Side-chain changes in a minibinder against a Bacillaceae ABC transporter

The target was an ABC transporter from Bacillaceae, possibly a single domain of it, with the sequence MVEQKLLNIFENWEAELDQNEWYFRESFEELTEGLSAEEAFNAIPKICSVILKLNNSFLIGETIDFLHEIYNVADTTEIHSFLHEHLDEIQKHINQYSDDFGKNAFNGFKELIRLY

The starting binder was an 83-residue miniprotein with the sequence SAPEELREVFSDEEVRFLAELYEANVGPDEADRLLAQLWEAVRGAGDDPDERFSRTFRFMRDAGFPIEALIPLRRFAKELARR

Computed backbone of the complex, before any changes:
């Protein structure tokens, strides 16, 4: 569910952002609204899967910020097993397709949950 | 260079960022004219960073800046909010 909803948010994002400077903030708030901490934690693998499907540096950065927000909703610093097991693949993807903003965002995210 | 009034709304770092972004997109002469107009668009925002961002974004969109110029503005605003 969250994976397809993210991909739908991204489908026409340039036009949406042009019409509404708050498009991403509002869209992400709708996705997290009503999620329990458990539901948010269980969504982490799907968010990582979206990162791995993206080759647009801006969208990767937005998705990393969303992953950060999801961890805030999950109210934990527990490293999800999927994230731990696939860290090298995710990091390589970010290194290849993201820009400095996204790389810094991911470094900040790793520091938050102590993912080394 | 940016008008002095704009520094009443934005920090020196913000003014420098906006000036560089505008110059890269429209050249220095047009950038100067647009920055003077930007002050009028943002002067009513007060101390609300979201309102300043929204007014700046809408001003640039209405002035014909492409989405590629609006993205750096958004990213800069997010970076400042994280500090």
């Amino acid at each position: 569910m969250v994976e397809q909803k993210l991909l739908n948010i991204f489908e026409n994002w340039e036009a949406e952002l042009d019409q509404n400077e708050w498009y991403f903030r509002e869209s992400f708030e709708e996705l997290t609204e009503g999620l329990s901490a458990e539901e948010a934690f269980n969504a982490i693998p799907k968010i990582c899967s979206v990162i791995l499907k993206l080759n647009n540096s801006f969208l990767i950065g937005e998705t990393i910020d969303f992953l950060h927000e999801i961890y805030n909703v999950a109210d934990t610093t527990e490293i999800h097993s999927f994230l731990h097991e696939h860290l090298d693949e995710i990091q390589k993807h970010i290194n290849q397709y993201s820009d400095d903003f996204g790389k810094n965002a991911f470094n900040g995210f790793k520091e938050l949950i102590r993912l080394y | 260079s940016a008008p002095e009034e704009l520094r009443e709304v934005f920090s020196d770092e913000e003014v420098r960022f906006l000036a560089e972004l505008y110059e890269a997109n429209v050249g220095p002469d047009e950038a100067d004219r647009l920055l003077a107009q930007l002050w009028e668009a943002v002067r009513g925002a007060g101390d609300d960073p979201d309102e300043r961002f929204s007014r700046t974004f809408r001003f640039m969109r209405d002035a014909g800046f492409p989405i590629e110029a609006l993205i750096p503005l958004r990213r800069f605003a997010k970076e400042l909010a994280r500090r």

The site on the target combined a hydrophobic patch (W13, L17, F24, F58 and F101), a loop bearing E21 and W22, and many acidic side chains, including E14, D18, E62, D65 and D99. The binder's fourth helix, with D50, F53, S54, F57, R58 and R61, faced the loop and its neighbours. Its fifth helix laid I67 and I71 against the hydrophobic patch and offered R74, R75, K78 and R82 to the acidic groups.

Every structure and outcome here came from computation, and none was measured in a laboratory. Each variant carried one change and was compared with the incumbent, the best design up to that point.

The first variant changed S to P at position 54, and its predicted binding was severely impaired. The binder's S54, in the fourth helix, had hydrogen-bonded to the target's E21 and rested against E21 and W22. With proline, no reliable bound arrangement emerged. Proline lacks both a hydroxyl and a backbone NH, so it may have removed the hydrogen bond and distorted the helix together.

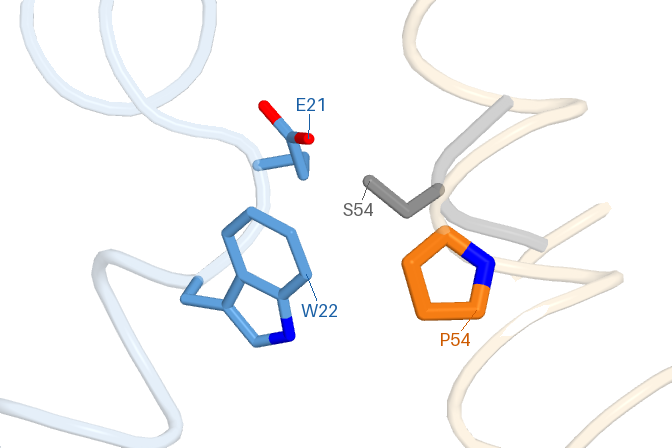
S to P at position 54 beside target E21 and W22, with the old side chain in gray, the new one in orange and target residues in blue. The close-ups each come from a single predicted structure, whose polar contacts are dashed; a bond that most other predictions lack is treated as absent in the text.

The computed verdict on R to N at position 58 was reduced binding. One turn along the same helix, arginine had lain against the target's E21 and formed a salt bridge with it. Asparagine kept only a hydrogen bond to E21. A short, neutral amide was probably a poor substitute for a long, positive side chain beside this carboxylate.

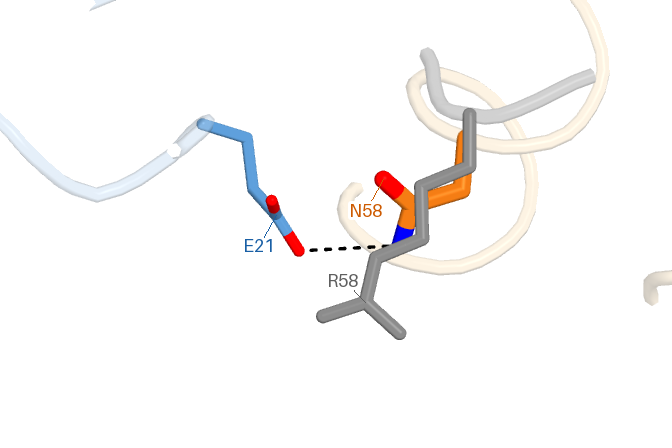
R to N at position 58, with target E21.

With F to Y at position 57 in place, the binder was predicted to outbind the incumbent. Phenylalanine, in the fourth helix, had touched the target's L17 and E21. Tyrosine kept the contact with E21 and hydrogen-bonded to the backbone of L17. The added hydroxyl seemed to anchor the ring to a main-chain partner. This variant became the incumbent, and Y57 was carried forward.

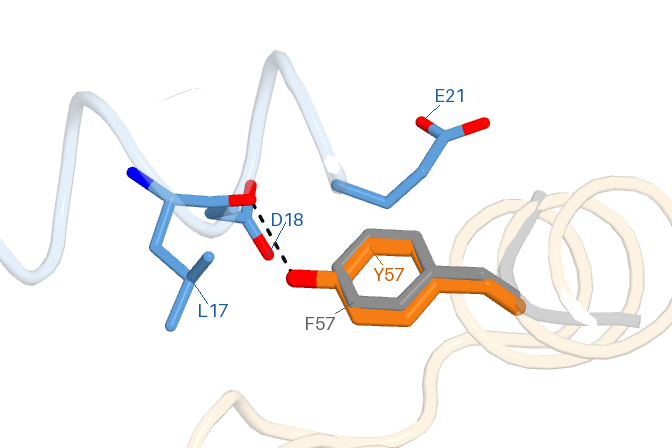
F to Y at position 57, with target L17, D18 and E21.

After a change of R to Q at position 75, the modelled grip on the target was about as tight as before. This arginine, in the fifth helix, had a salt bridge with the target's D99, a hydrogen bond to the backbone of S57, and contact with the rings of F58 and F101. Glutamine retained only the ring contacts, which suggested that the polar links were dispensable. With no gain, the incumbent kept R75.

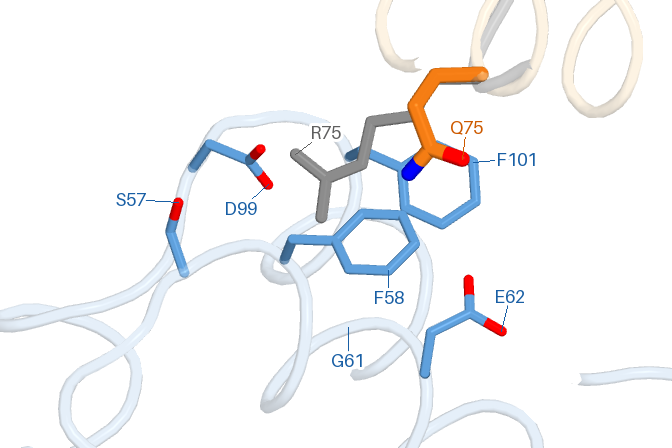
R to Q at position 75, with target S57, F58, G61, E62, D99 and F101.

Changing I to F at position 71 was expected to leave the binder holding the target far less tightly. Both side chains sat against the target's W13 and F58, so the contacts alone did not explain the loss. A rigid aromatic ring may have been too bulky for the space that isoleucine filled.

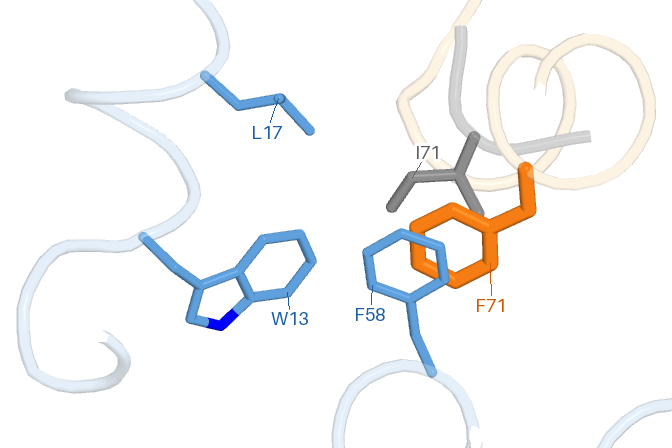
I to F at position 71, with target W13, L17 and F58.

When E to A at position 4 was introduced, the prediction was essentially no change in binding. The position lay in the binder's first helix, and neither residue made lasting contact with the target, so the lost charge had no partner there. The change was not kept.

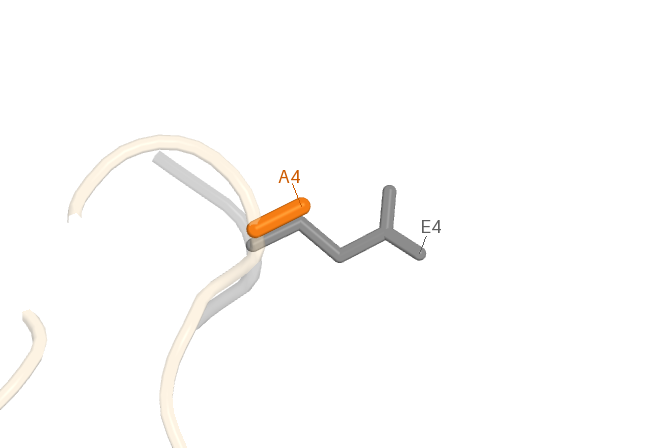
E to A at position 4, with no target residue near enough to draw.

For P to S at position 3, predicted binding was about unchanged. Neither residue engaged the target from this loop near the binder's N terminus. Elsewhere, the binder's S54 settled against the target's E21, without evident benefit, and P3 stayed.

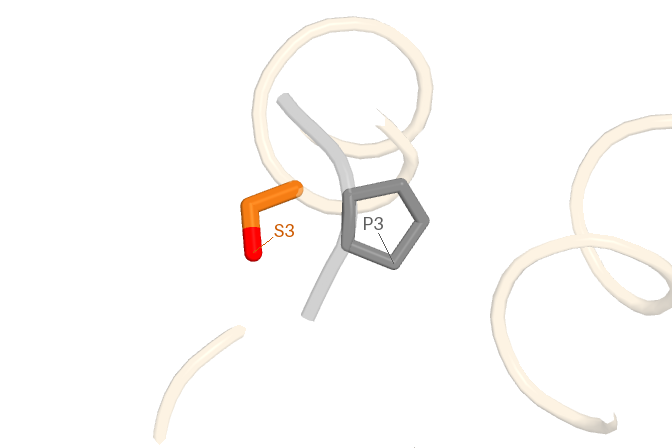
P to S at position 3, with no target residue within drawing range.

The verdict on R to E at position 75 was reduced binding in the model. Like glutamine, glutamate kept contact with the target's F58 and F101 while losing the links to S57 and D99. It also put a negative charge close to D99. Since the similarly sized glutamine had been tolerated, repulsion was the likely cause.

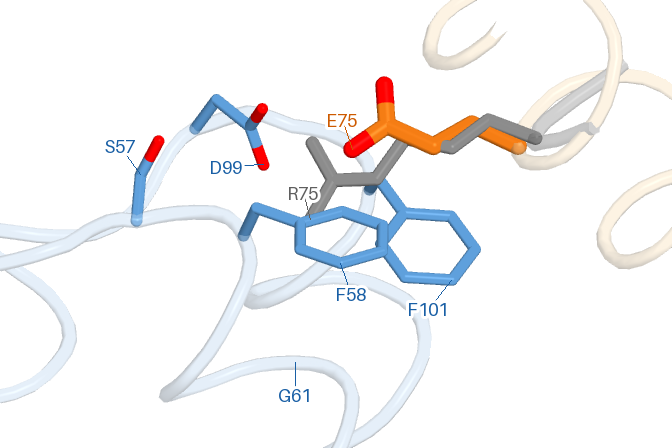
R to E at position 75, with target S57, F58, G61, D99 and F101.

With R to K at position 74, the binder was predicted to underperform the incumbent. Arginine, in the fifth helix, had touched the target's L17 and formed a salt bridge with E62. Lysine lay against L17 and F58 but lost the bridge, while the binder's S54 gained contact with E21. Keeping the positive charge was evidently not enough, perhaps because the shorter side chain no longer engaged E62.

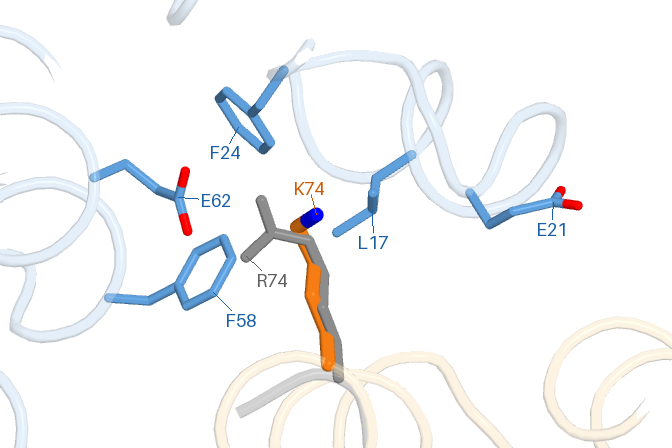
R to K at position 74, with target L17, E21, F24, F58 and E62.

A change of I to M at position 71 gave a looser computed grip than before. Methionine kept the target's F58 but exchanged W13 for L17, and the binder's nearby I67 lost contact with D18. Together with the larger loss for phenylalanine, this suggested that the patch favored the compact, branched shape of isoleucine over hydrophobicity alone.

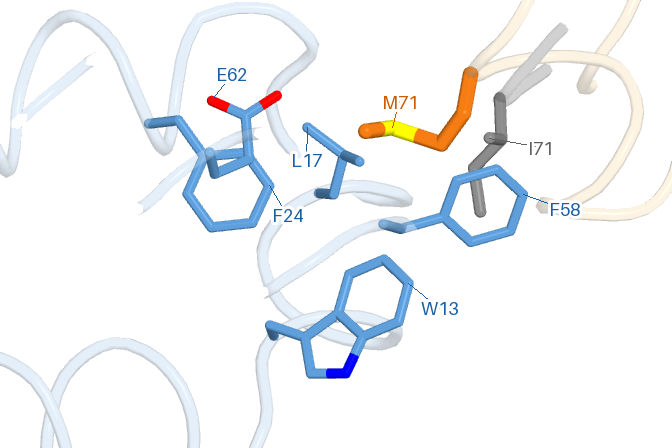
I to M at position 71, with target W13, L17, F24, F58 and E62.

Changing F to L at position 53 left the binder, by prediction, binding much less tightly. From the fourth helix, phenylalanine had covered both E21 and W22 in the target's loop, whereas leucine reached only W22. The broad, flat ring was probably needed to span the two, and an aliphatic side chain offered less surface.

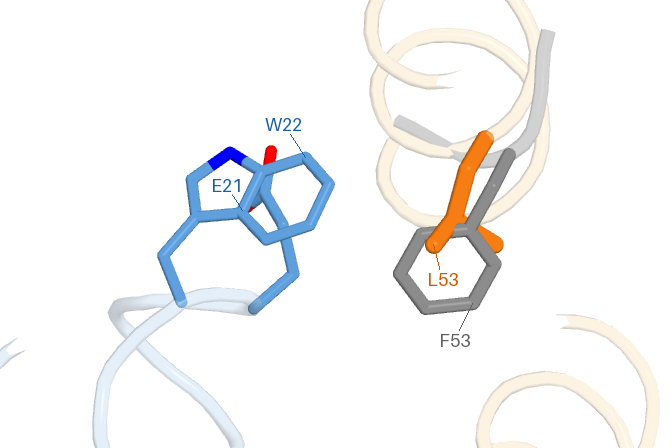
F to L at position 53, with target E21 and W22.

When R to N at position 61 was introduced, the computed verdict was a large impairment. In the incumbent, this fourth-helix arginine hydrogen-bonded to the backbone of the target's Q19. The variant could not be placed on the target with confidence, so its contacts were unknown. Asparagine may have been too short to reach that backbone, and it also removed a positive charge near the acidic D18.

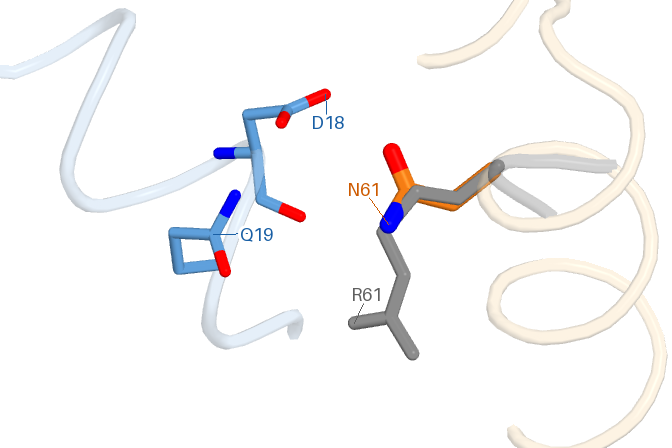
R to N at position 61, with the variant overlaid on the earlier design's pose beside target D18 and Q19.

The variant with I to P at position 67 had greatly impaired predicted binding. Isoleucine, in the fifth helix, had nestled against the target's L17 and D18, but proline only grazed D18. A new hydrogen bond from the binder's R74 to the backbone of E21 did not make up the difference. Lost hydrophobic cover on L17 was a plausible cause, possibly compounded by strain in the helix.

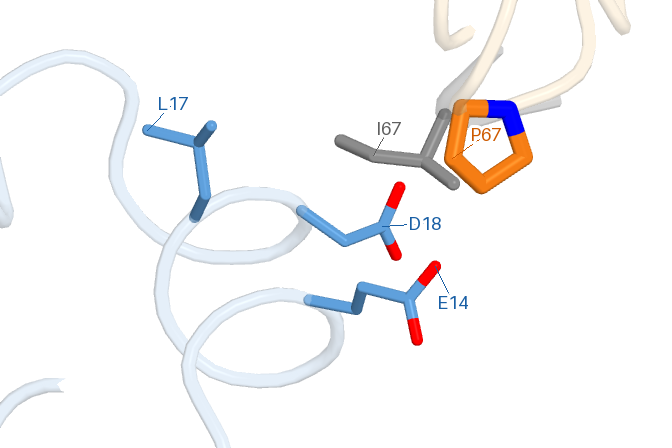
I to P at position 67, with target E14, L17 and D18.

The modelled verdict on R to W at position 75 was sharply reduced binding. Tryptophan kept the target's F58 and F101 and spread onto G61 and D65, while the links to S57 and D99 disappeared. Glutamine had lost those links without penalty, so the bulk of the indole was the likelier problem. Touching more of the target did not amount to fitting it better.

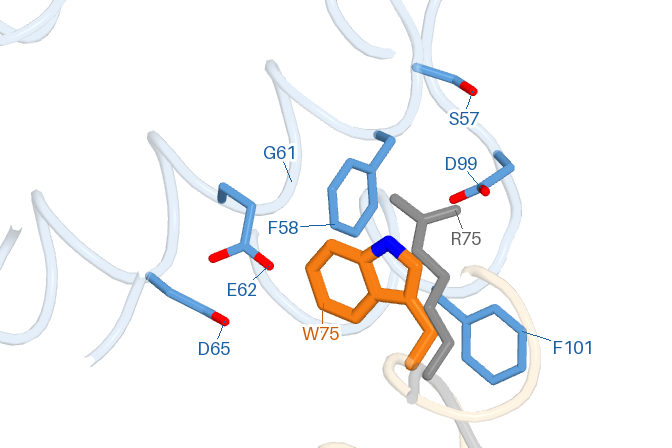
R to W at position 75, with target S57, F58, G61, E62, D65, D99 and F101.

With S to N at position 54, the binder was expected to fall far short of the incumbent. Serine had hydrogen-bonded to the target's E21, and the asparagine variant yielded no trustworthy complex. Asparagine can also donate hydrogen bonds, so polarity alone seemed insufficient. The small size and particular reach of serine may have mattered.

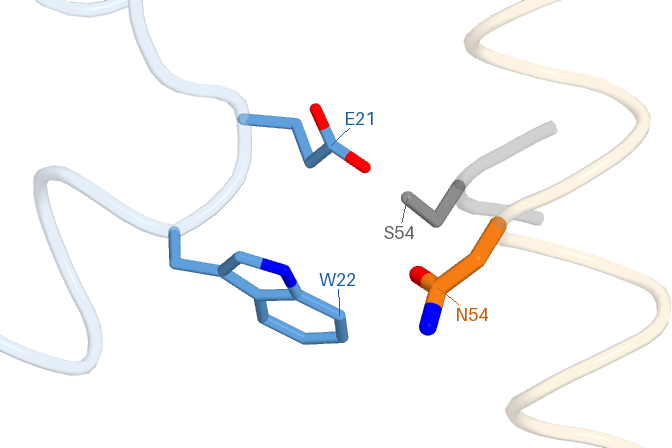
S to N at position 54, with target E21 and W22.

After S to E at position 54, the predicted grip was looser than the incumbent's. Glutamate touched and hydrogen-bonded to the target's W22, but it replaced serine's bond to E21 with a nearby like charge. The W22 interaction may explain why it fared less badly than proline or asparagine. None of these replacements matched the small hydroxyl.

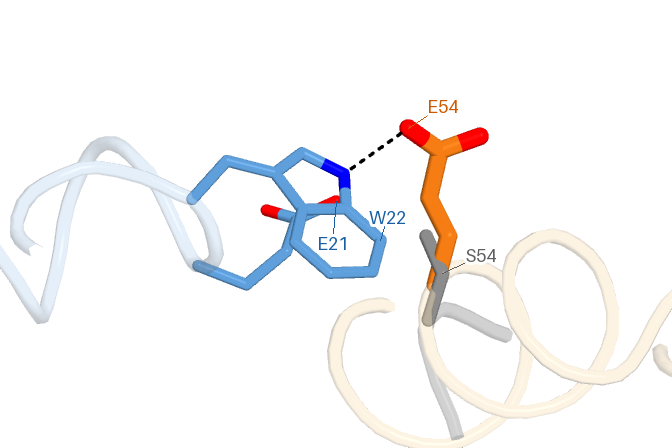
S to E at position 54, with target E21 and W22.

Changing P to A at position 28 was predicted to leave the binder holding the target about as tightly. The position was in the third helix, where neither residue had a persistent target contact. As at positions 3 and 4, a change away from the interface made little difference and was not kept.

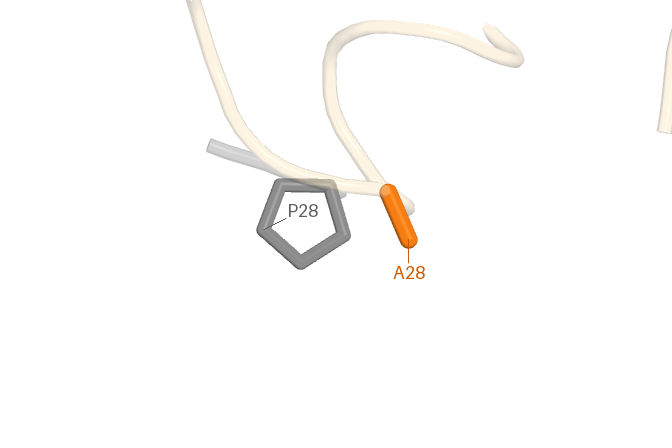
P to A at position 28, with no target residue close enough to show.

When R to Y at position 74 was introduced, the computed verdict was an improvement in binding. Tyrosine gave up arginine's salt bridge with the target's E62 but hydrogen-bonded to that residue instead, and its ring lay against L17, F58 and E62. Lysine had also touched L17 and F58, without any bond to E62. The position therefore seemed to reward hydrophobic cover combined with a polar link to E62, charged or not. This variant, carrying Y57 and Y74, became the incumbent.

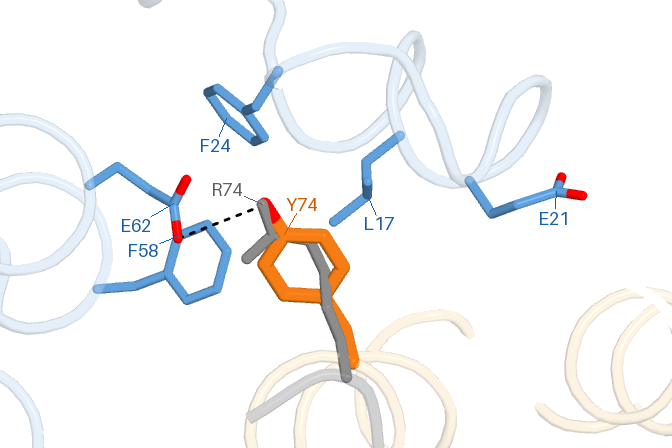
R to Y at position 74, with target L17, E21, F24, F58 and E62.

For I to N at position 67, modelled binding was impaired. Isoleucine had sat against the target's L17 and D18, whereas asparagine only brushed E14 and D18. Like proline, it left L17 behind, which supported the inference that this position needed a hydrophobic side chain able to reach that leucine. The incumbent kept I67.

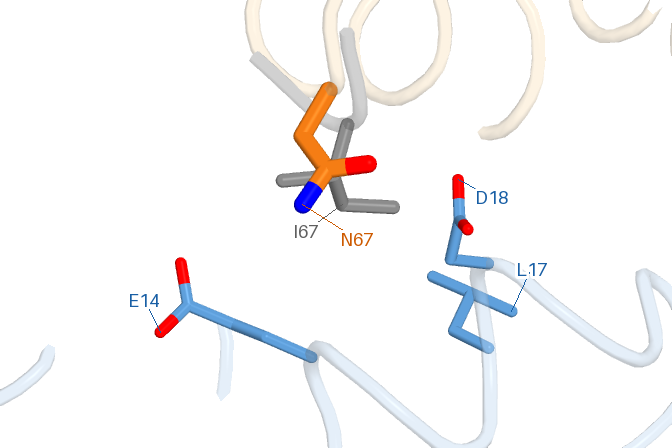
I to N at position 67, with target E14, L17 and D18.

The best design overall thus carried F to Y at position 57 and R to Y at position 74. It was predicted to bind far better than the starting design, with a confidently modelled interface, and its sequence was SAPEELREVFSDEEVRFLAELYEANVGPDEADRLLAQLWEAVRGAGDDPDERFSRTYRFMRDAGFPIEALIPLYRFAKELARR

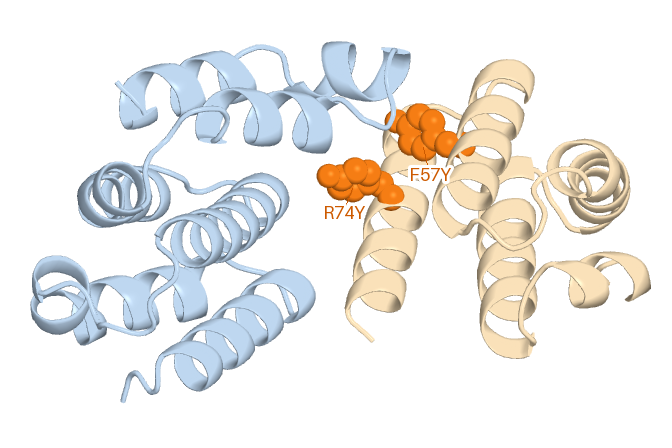
The whole final complex, with the target in pale blue, the binder in pale orange and the side chains that differ from the start as orange spheres.

For this target, the predictions favored close-fitting hydrophobic side chains bordered by well-placed hydrogen-bond donors. On the binder's fourth helix, they favored an aromatic ring at 53 across the target's E21 and W22, serine at 54 and arginine at 58 for E21, tyrosine at 57 for the L17 backbone, and arginine at 61 for the backbone of D18 and Q19. On the fifth helix, they favored isoleucine at 67 against L17, isoleucine at 71 against W13 and F58, and tyrosine at 74 to cover L17 and F58 while bonding to E62. Position 75 accepted a slender arginine or glutamine against F58 and F101. The binder's D50 formed a salt bridge with the target's R25, K78 with E62 and D65, and R82 with D65, although these positions were never varied.

The predictions disfavored proline at 54 or 67, negative charges beside the target's E21 or D99, bulky rings at 71 or 75, and replacements that gave up the reach of the original side chain at 53, 58, 61, 67 or 74. The changes tried away from the interface offered no predicted gain.